# Antibody Fv substitutions against the acetolactate synthase small subunit

Target, a bacterial acetolactate synthase small subunit: MQHTISVLTEDHPGVLSRLAGLVARRGYNVSSLSVGKTDCKGFSRFTLVVEGDDEAVGQIVKQLEKLVETVEVKKLSNSPFVERWMTLVKVKAPLEIRPLVLQTAEVFRSRVVDVGEEALVFESTGDRGKVQAFLEAVRPFGVLEVASSGAVAMGRGGFAESHPDHGHKVPEYITTHGRK

Starting Fv, numbered sequentially along each chain: VH: EVQLQESGPSLVKPSQTLSLTCSVTGDTDTDPYWSWIRKFPGNKLEYMGYIDEDGDTDYHPSLKSRISITRDTSKNQYYLQLNSVTTEDTATYYCASTLLFVWGAGTTVTVSS VL: DIVLTQSPATLSVTPGDSVSLSCRASQSISKLFHWYQQKSHESPRLLIKYVKRLMSGIPSRFSGSGSGTDFTLSINSVETEDFGMYFCQQAFTNLQTFGGGTKLEIK

Co-folded model of the target and the binder:
Amino acid sequence: MQHTISVLTEDHPGVLSRLAGLVARRGYNVSSLSVGKTDCKGFSRFTLVVEGDDEAVGQIVKQLEKLVETVEVKKLSNSPFVERWMTLVKVKAPLEIRPLVLQTAEVFRSRVVDVGEEALVFESTGDRGKVQAFLEAVRPFGVLEVASSGAVAMGRGGFAESHPDHGHKVPEYITTHGRK
Amino acid sequence: EVQLQESGPSLVKPSQTLSLTCSVTGDTDTDPYWSWIRKFPGNKLEYMGYIDEDGDTDYHPSLKSRISITRDTSKNQYYLQLNSVTTEDTATYYCASTLLFVWGAGTTVTVSS
Amino acid sequence: DIVLTQSPATLSVTPGDSVSLSCRASQSISKLFHWYQQKSHESPRLLIKYVKRLMSGIPSRFSGSGSGTDFTLSINSVETEDFGMYFCQQAFTNLQTFGGGTKLEIK
Repeated sequence: MQHTISVLTEDHPGVLSRLAGLVARRGYNVSSLSVGKTDCKGFSRFTLVVEGDDEAVGQIVKQLEKLVETVEVKKLSNSPFVERWMTLVKVKAPLEIRPLVLQTAEVFRSRVVDVGEEALVFESTGDRGKVQAFLEAVRPFGVLEVASSGAVAMGRGGFAESHPDHGHKVPEYITTHGRK
Repeated sequence: EVQLQESGPSLVKPSQTLSLTCSVTGDTDTDPYWSWIRKFPGNKLEYMGYIDEDGDTDYHPSLKSRISITRDTSKNQYYLQLNSVTTEDTATYYCASTLLFVWGAGTTVTVSS
Repeated sequence: DIVLTQSPATLSVTPGDSVSLSCRASQSISKLFHWYQQKSHESPRLLIKYVKRLMSGIPSRFSGSGSGTDFTLSINSVETEDFGMYFCQQAFTNLQTFGGGTKLEIK
């Protein structure tokens, strides 16, 4: 069972090394790892896709939360989320079959990003199912090379807005002097 | 560990330019940006702005017309320039590391005739 | 602009009392929220980052709680060394903001 985990971290040299060391030392089956800076300066976000049962994933989450640089760990796969993979696929496409390769790619709305003498490179961006379906569709022509970004993911849903505390009473700030 | 120290004049006359230097020592390779903060006599803190490793800056809206933050990365120094000061700019000025987790000792600047 | 409202402005206590300091944000800031202590003639000192993560060297009598918009700093059994100013801070925006501070004072 695959689980997608989002980890927000401080953006320090060595964070990637410590995260990778954690994963490697524990022998987790990680099928995807990506990282990039966020819109907030000083922070980065990792997206991990891990294969395992709920117990193994729970342990990974706990270990990631213990890293000094970790701000937040979210297990996205337990609720609705958005996931995207960007994949480059080099496909054998000599002139005699090139129109057919292009027609096939058009069905999946994959973009031509390079035209070679006997090959085309396509970009396919979408969820894992779309990218896999495109890859299977072009496989009969000959897939020469595949390069993927890995998953980038976030939870679905709206922004939770704060509400002013209308009529808020002054809270009790002091617990009674004596302990008891 | 990063250490920060502010330096500059303790007294500046109204309408002059306040210029402060933040000198940074220690493990500076890890910090993507640096900030200036000031504390007014009434104990109110104001985040003045920052400069990042790319040299990009952003400033508190009330200061944008008068403030400049610059750097000299070869000296590990960061500079605050505040033009046309008034007595309301009297404060203790601090520089701070990324995310404001490490602060300098602060330097008190009085603006008066 | 994210406004942080601290209450009370001043809290007078006897050593041994337990206290709670409040900070309220004008919008949700997730976990990008910190508490600082500043004693007279010192620079601010980070006590707690990301709502509840206690910094190394800070006594365990300090704790943080809250989420979204409402945050609390708790001091269990105040000691004489705890008197001073306490500030909350949001780091949700690149131009960060601070609360107005709470002065913790003896009696």

All structures and effects on binding here are a model's predictions, and none has been measured.

## Step 1: VH T30N, VH F101I and VL R53K

How do these substitutions in CDR-H1, CDR-H3 and CDR-L2 compare with the starting design, the first template?

They score below it, with no reliable pose. In the template, VH T30 rests on target P13, VH F101 grazes target E10, and VL R53 hydrogen-bonds to the target backbone at E65, L67, V68 and T70. Lysine keeps the charge but may lack arginine's spread of donors, though no substitution is isolated.

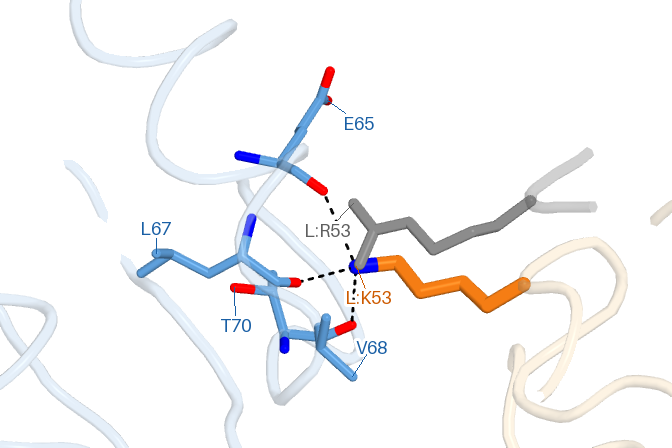
VL R53K beside target E65, L67, V68 and T70, with the old side chain gray, the new one orange and the target blue. These views use one predicted model apiece and draw its polar contacts as dashes; a bond that most other predictions lack is treated as absent in the text.

## Step 2: VH Y50F and VL F92H

What follows when CDR-H2 drops a hydroxyl and CDR-L3 takes a polar ring?

The pair is predicted to be strongly deleterious, and the model cannot place the Fv confidently. VH Y50 lies against target K41, while VL F92 only brushes target C40. These contacts do not explain so large a drop.

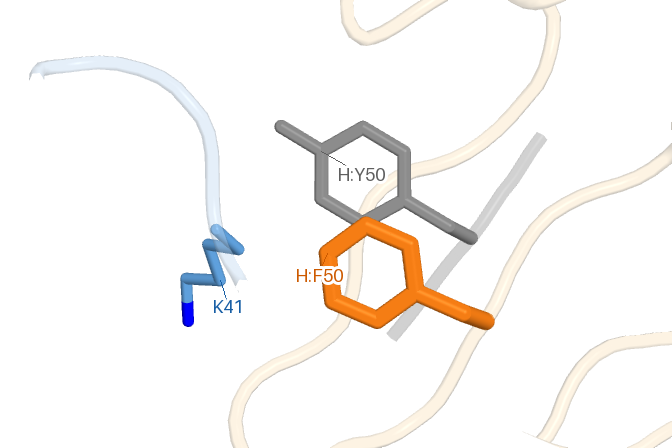
VH Y50F beside target K41.

## Step 3: VH L99N and VL N94W

Can CDR-H3 use a small amide and CDR-L3 a large ring?

The variant scores far below the template and has no dependable pose. VH L99 covers target E10 and F43, and VL N94 hydrogen-bonds to the backbone of target K41. Reduced nonpolar cover, a lost bond or crowding by tryptophan could each contribute.

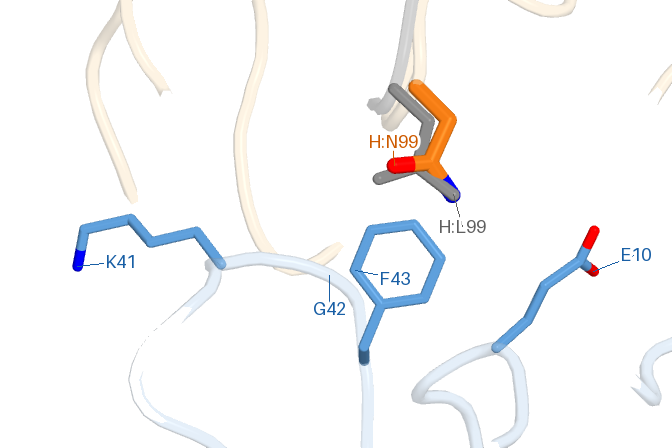
VH L99N with target E10, K41, G42 and F43.

## Step 4: VH L99H

What does histidine alone do at this CDR-H3 position?

It is predicted to be beneficial and becomes the template. Leucine only packs, against target E10 and F43. Histidine keeps the F43 contact, lies against target G42 and hydrogen-bonds to its backbone. The gain probably comes from a ring that can both pack and bond.

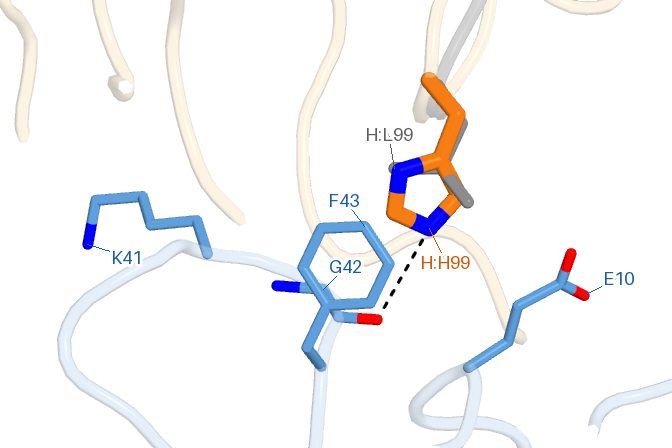
VH L99H with target E10, K41, G42 and F43.

## Step 5: VL K49Y and VL N94I

How do tyrosine in the framework and isoleucine in CDR-L3 fare?

Together they are predicted to be very harmful, leaving the pose uncertain. In the template, VL K49 forms a salt bridge with target E10, and VL N94 bonds to the backbone of target D39 and K41. Tyrosine lacks the charge and isoleucine the polar group, so either could be responsible.

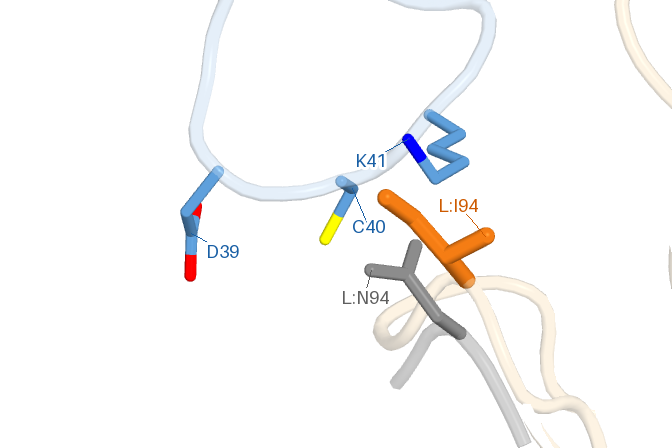
VL N94I with target D39, C40 and K41, the variant overlaid on the template's pose.

## Step 6: VH P32N and VL S30G

What happens with asparagine in CDR-H1 and glycine in CDR-L1?

The pair scores above the template and replaces it. VH P32 leans on target G42, whereas asparagine hydrogen-bonds to the backbone of target D11. VL G30 gives up serine's bond to target E72, and VH T30 moves from target P13 to H12. The new backbone bond may outweigh the losses, but neither substitution is tested alone.

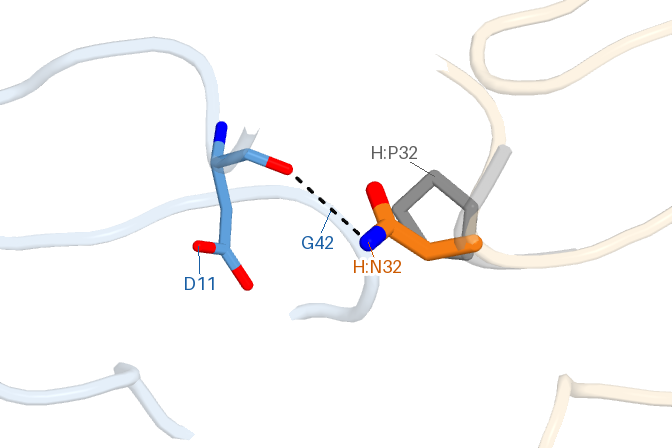
VH P32N with target D11 and G42.

## Step 7: VH Y50W and VL K49E

What comes of a larger CDR-H2 ring and a reversed framework charge?

The design scores far below the template, and no convincing pose emerges. Glutamate replaces a lysine that pairs with target E10 and bonds to the backbone of target V68, so repulsion from E10 is plausible. Tryptophan may also fit poorly where tyrosine meets target K41.

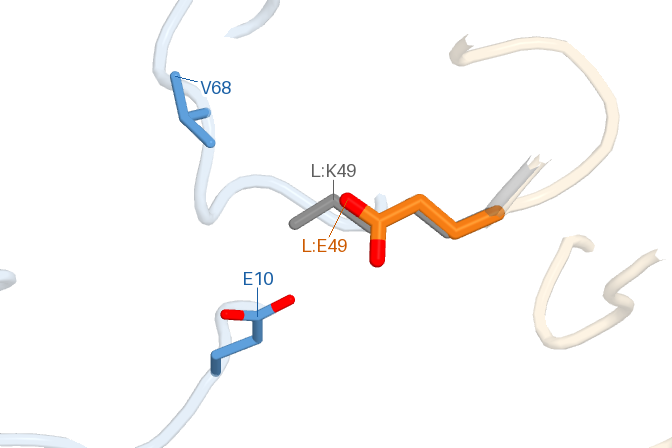
VL K49E with target E10 and V68, the variant overlaid on the template's pose.

## Step 8: VL R53I

Does a branched, nonpolar side chain suit this CDR-L2 position?

It is predicted to be harmful. Arginine bonds to the backbone of target E65 and L67 and rests on V68. Isoleucine makes no lasting contact, and VL K49 also loses its bond to target V68. This stretch of backbone seems to call for a long hydrogen-bond donor.

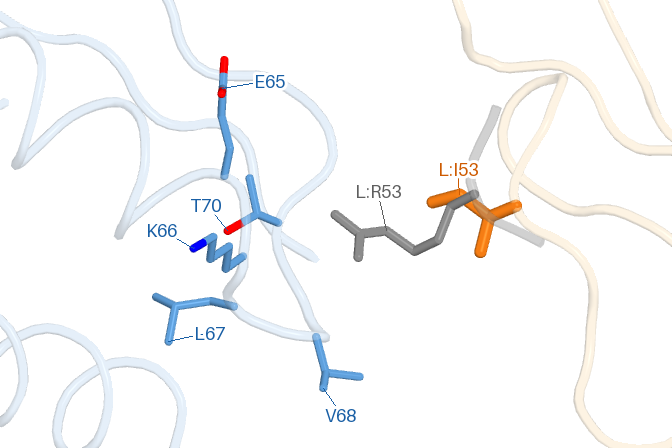
VL R53I with target E65 through V68 and T70.

## Step 9: VH H99F, VL S28W and VL N94G

How does the Fv respond to aromatic substitutions in CDR-H3 and CDR-L1, plus glycine in CDR-L3?

It scores far below the template, and its pose shifts. VH F99 still packs against target E10, G42 and F43 but loses histidine's bond to G42. VL G94 loses hold of target K41, and VL W28 finds no partner where serine skims target A160. Packing alone may not replace the backbone bonds, although the causes are entangled.

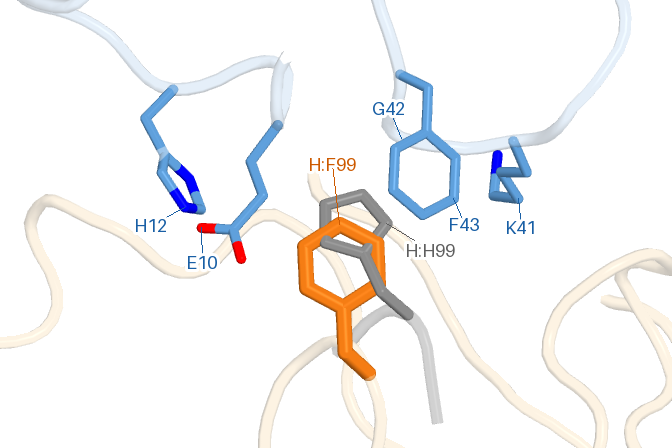
VH H99F with target E10, H12, K41, G42 and F43.

## Step 10: VL Q27Y and VL F92W

What is the effect of larger side chains in CDR-L1 and CDR-L3?

They are predicted to be deleterious. Tyrosine loses glutamine's faint contact with target E161 and S162, while tryptophan, like phenylalanine, hardly reaches target C40. The pose moves, perhaps to accommodate the bulk, but these contacts give no clear cause.

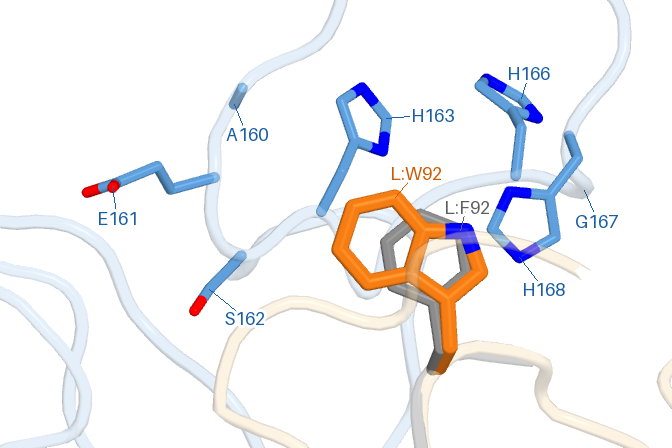
VL F92W with target A160 through H163 and H166 through H168, the template overlaid on the new pose.

## Step 11: VH T30N, VL A91L and VL F92H

How do two previously tried substitutions fare alongside leucine in CDR-L3?

The combination is predicted to be helpful and becomes the template. VH N30 adds a hydrogen bond to target H12, which threonine only packs against. VL L91 settles on target F43, which alanine scarcely reaches, while VL H92 remains marginal at target C40. The bond and the nonpolar packing are plausible contributors. VH T30N and VL F92H both appear in earlier losing variants, so a group's result need not apply to each member.

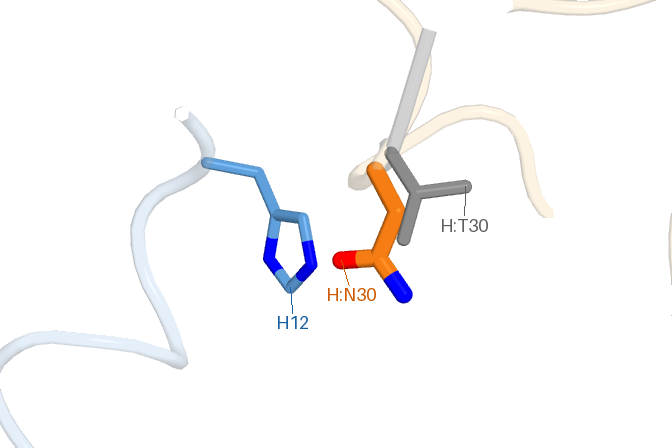
VH T30N beside target H12.

## Step 12: VH D29S and VH F101K

What if CDR-H1 sheds a negative charge and CDR-H3 gains a positive one?

The pair is predicted to be neutral, so the template stays. VH K101 trades packing on target E10 for a salt bridge, and position 29 remains at the fringe near target P13. The bridge may add little because VL K49 already pairs with that glutamate.

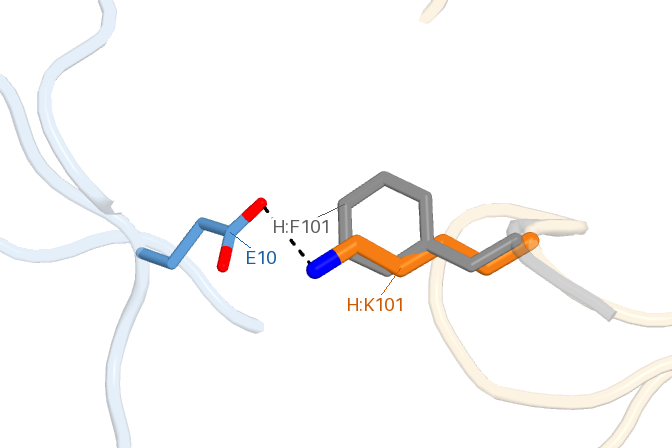
VH F101K beside target E10.

## Step 13: VH H99S and VL Y50V

Can smaller side chains stand in for these CDR-H3 and CDR-L2 rings?

The variant scores far below the template, without a trustworthy pose. Both rings lie against target F43. VH H99 also bonds to target G42, while VL Y50 bonds to target E10 and covers V71. Serine and valine are probably too short to fill these roles.

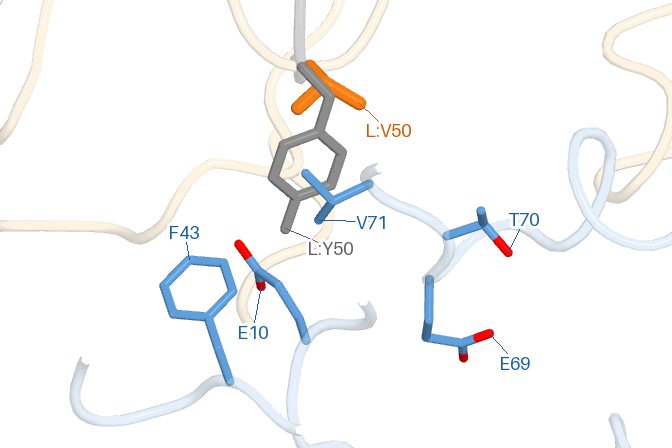
VL Y50V with target E10, F43 and E69 through V71.

## Step 14: VH Y33F and VL R53P

What do phenylalanine in CDR-H1 and proline in CDR-L2 bring?

They score below the template. VH F33 preserves tyrosine's packing on target K41, but proline forfeits arginine's bonds to the backbone of target E65, L67 and T70. Given step 8, losing arginine is the likelier cause.

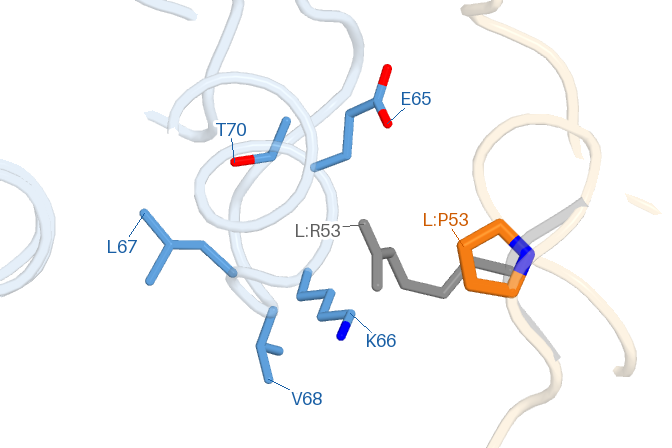
VL R53P with target E65 through V68 and T70.

## Step 15: VH N30Y, VL R53D and VL N94S

How does this mix of a ring, an acid and a small alcohol compare?

It is predicted to be severely deleterious. VH Y30 touches target H12 without hydrogen-bonding to it. VL D53 and VL S94 lose their predecessors' bonds to the target backbone, and VL K49 separates from target E10 and V68. Aspartate cannot donate to backbone carbonyls as arginine can, though the damage is probably shared.

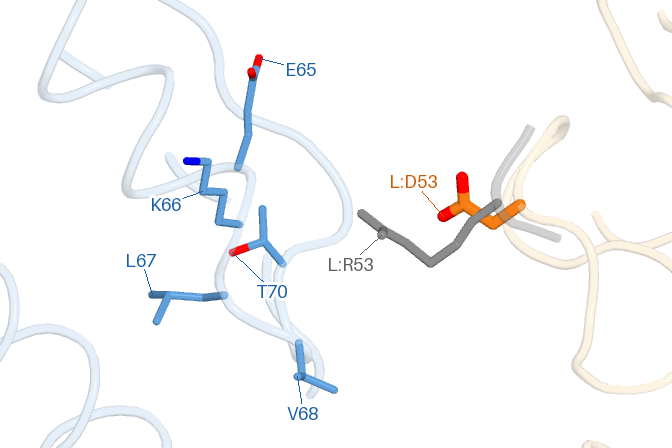
VL R53D with target E65 through V68 and T70.

## Step 16: VH H99A and VH F101A

What results from trimming both CDR-H3 rings to methyl groups?

The design scores far below the template. Neither alanine keeps a steady contact, so histidine's hold on target G42 and F43 disappears along with phenylalanine's packing on target E10. The loop apparently needs longer side chains to reach this surface.

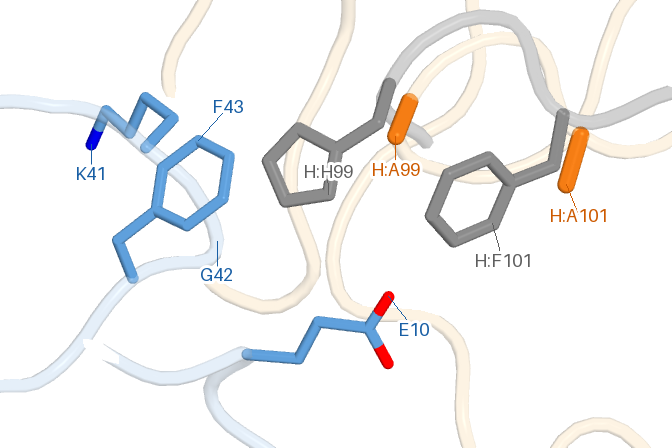
VH H99A and VH F101A with target E10, K41, G42 and F43.

## The final design

The best design comes from step 11 and carries VH T30N, P32N and L99H with VL S30G, A91L and F92H. It scores far above the start, with a moderately confident predicted interface.

Final sequence: VH: EVQLQESGPSLVKPSQTLSLTCSVTGDTDNDNYWSWIRKFPGNKLEYMGYIDEDGDTDYHPSLKSRISITRDTSKNQYYLQLNSVTTEDTATYYCASTHLFVWGAGTTVTVSS VL: DIVLTQSPATLSVTPGDSVSLSCRASQSIGKLFHWYQQKSHESPRLLIKYVKRLMSGIPSRFSGSGSGTDFTLSINSVETEDFGMYFCQQLHTNLQTFGGGTKLEIK

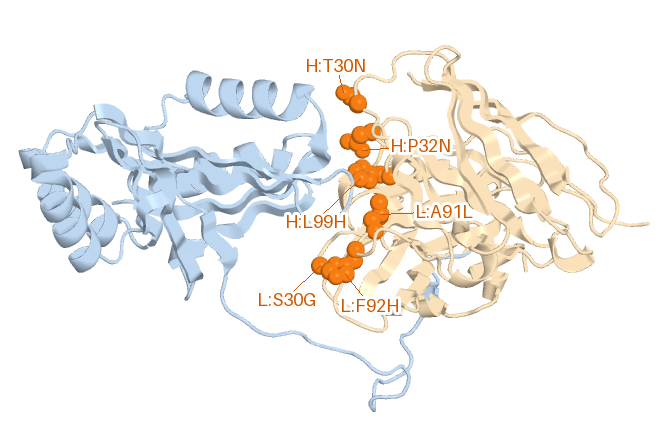
The final complex, with the target pale blue, the Fv pale orange and side chains that differ from the start as orange spheres.

## What this target wants

The predictions favor polar side chains that reach the target's backbone. The clearest cases, each tested alone, are histidine at VH 99 for target G42 and arginine at VL 53 for target E65 through T70. Evidence from grouped substitutions supports asparagine at VL 94 for target D39 and K41, at VH 32 for target D11, and at VH 30 for the side chain of target H12.

In the model, target F43 takes rings and nonpolar packing from VH H99, VL Y50, VL L32 and VL L91. Target E10 pairs with the positive VL K49 and the hydroxyl of VL Y50, while target K41 meets VH Y33, VH Y50 and the acidic VH D52. The VL framework also lies along target Y173 through T175, a contact no step probes.

The predictions disfavor shrinking VH 99 or VL 50, replacing VL R53 or VL N94, removing or reversing the charge at VL 49, and adding bulky rings at the edge of the interface.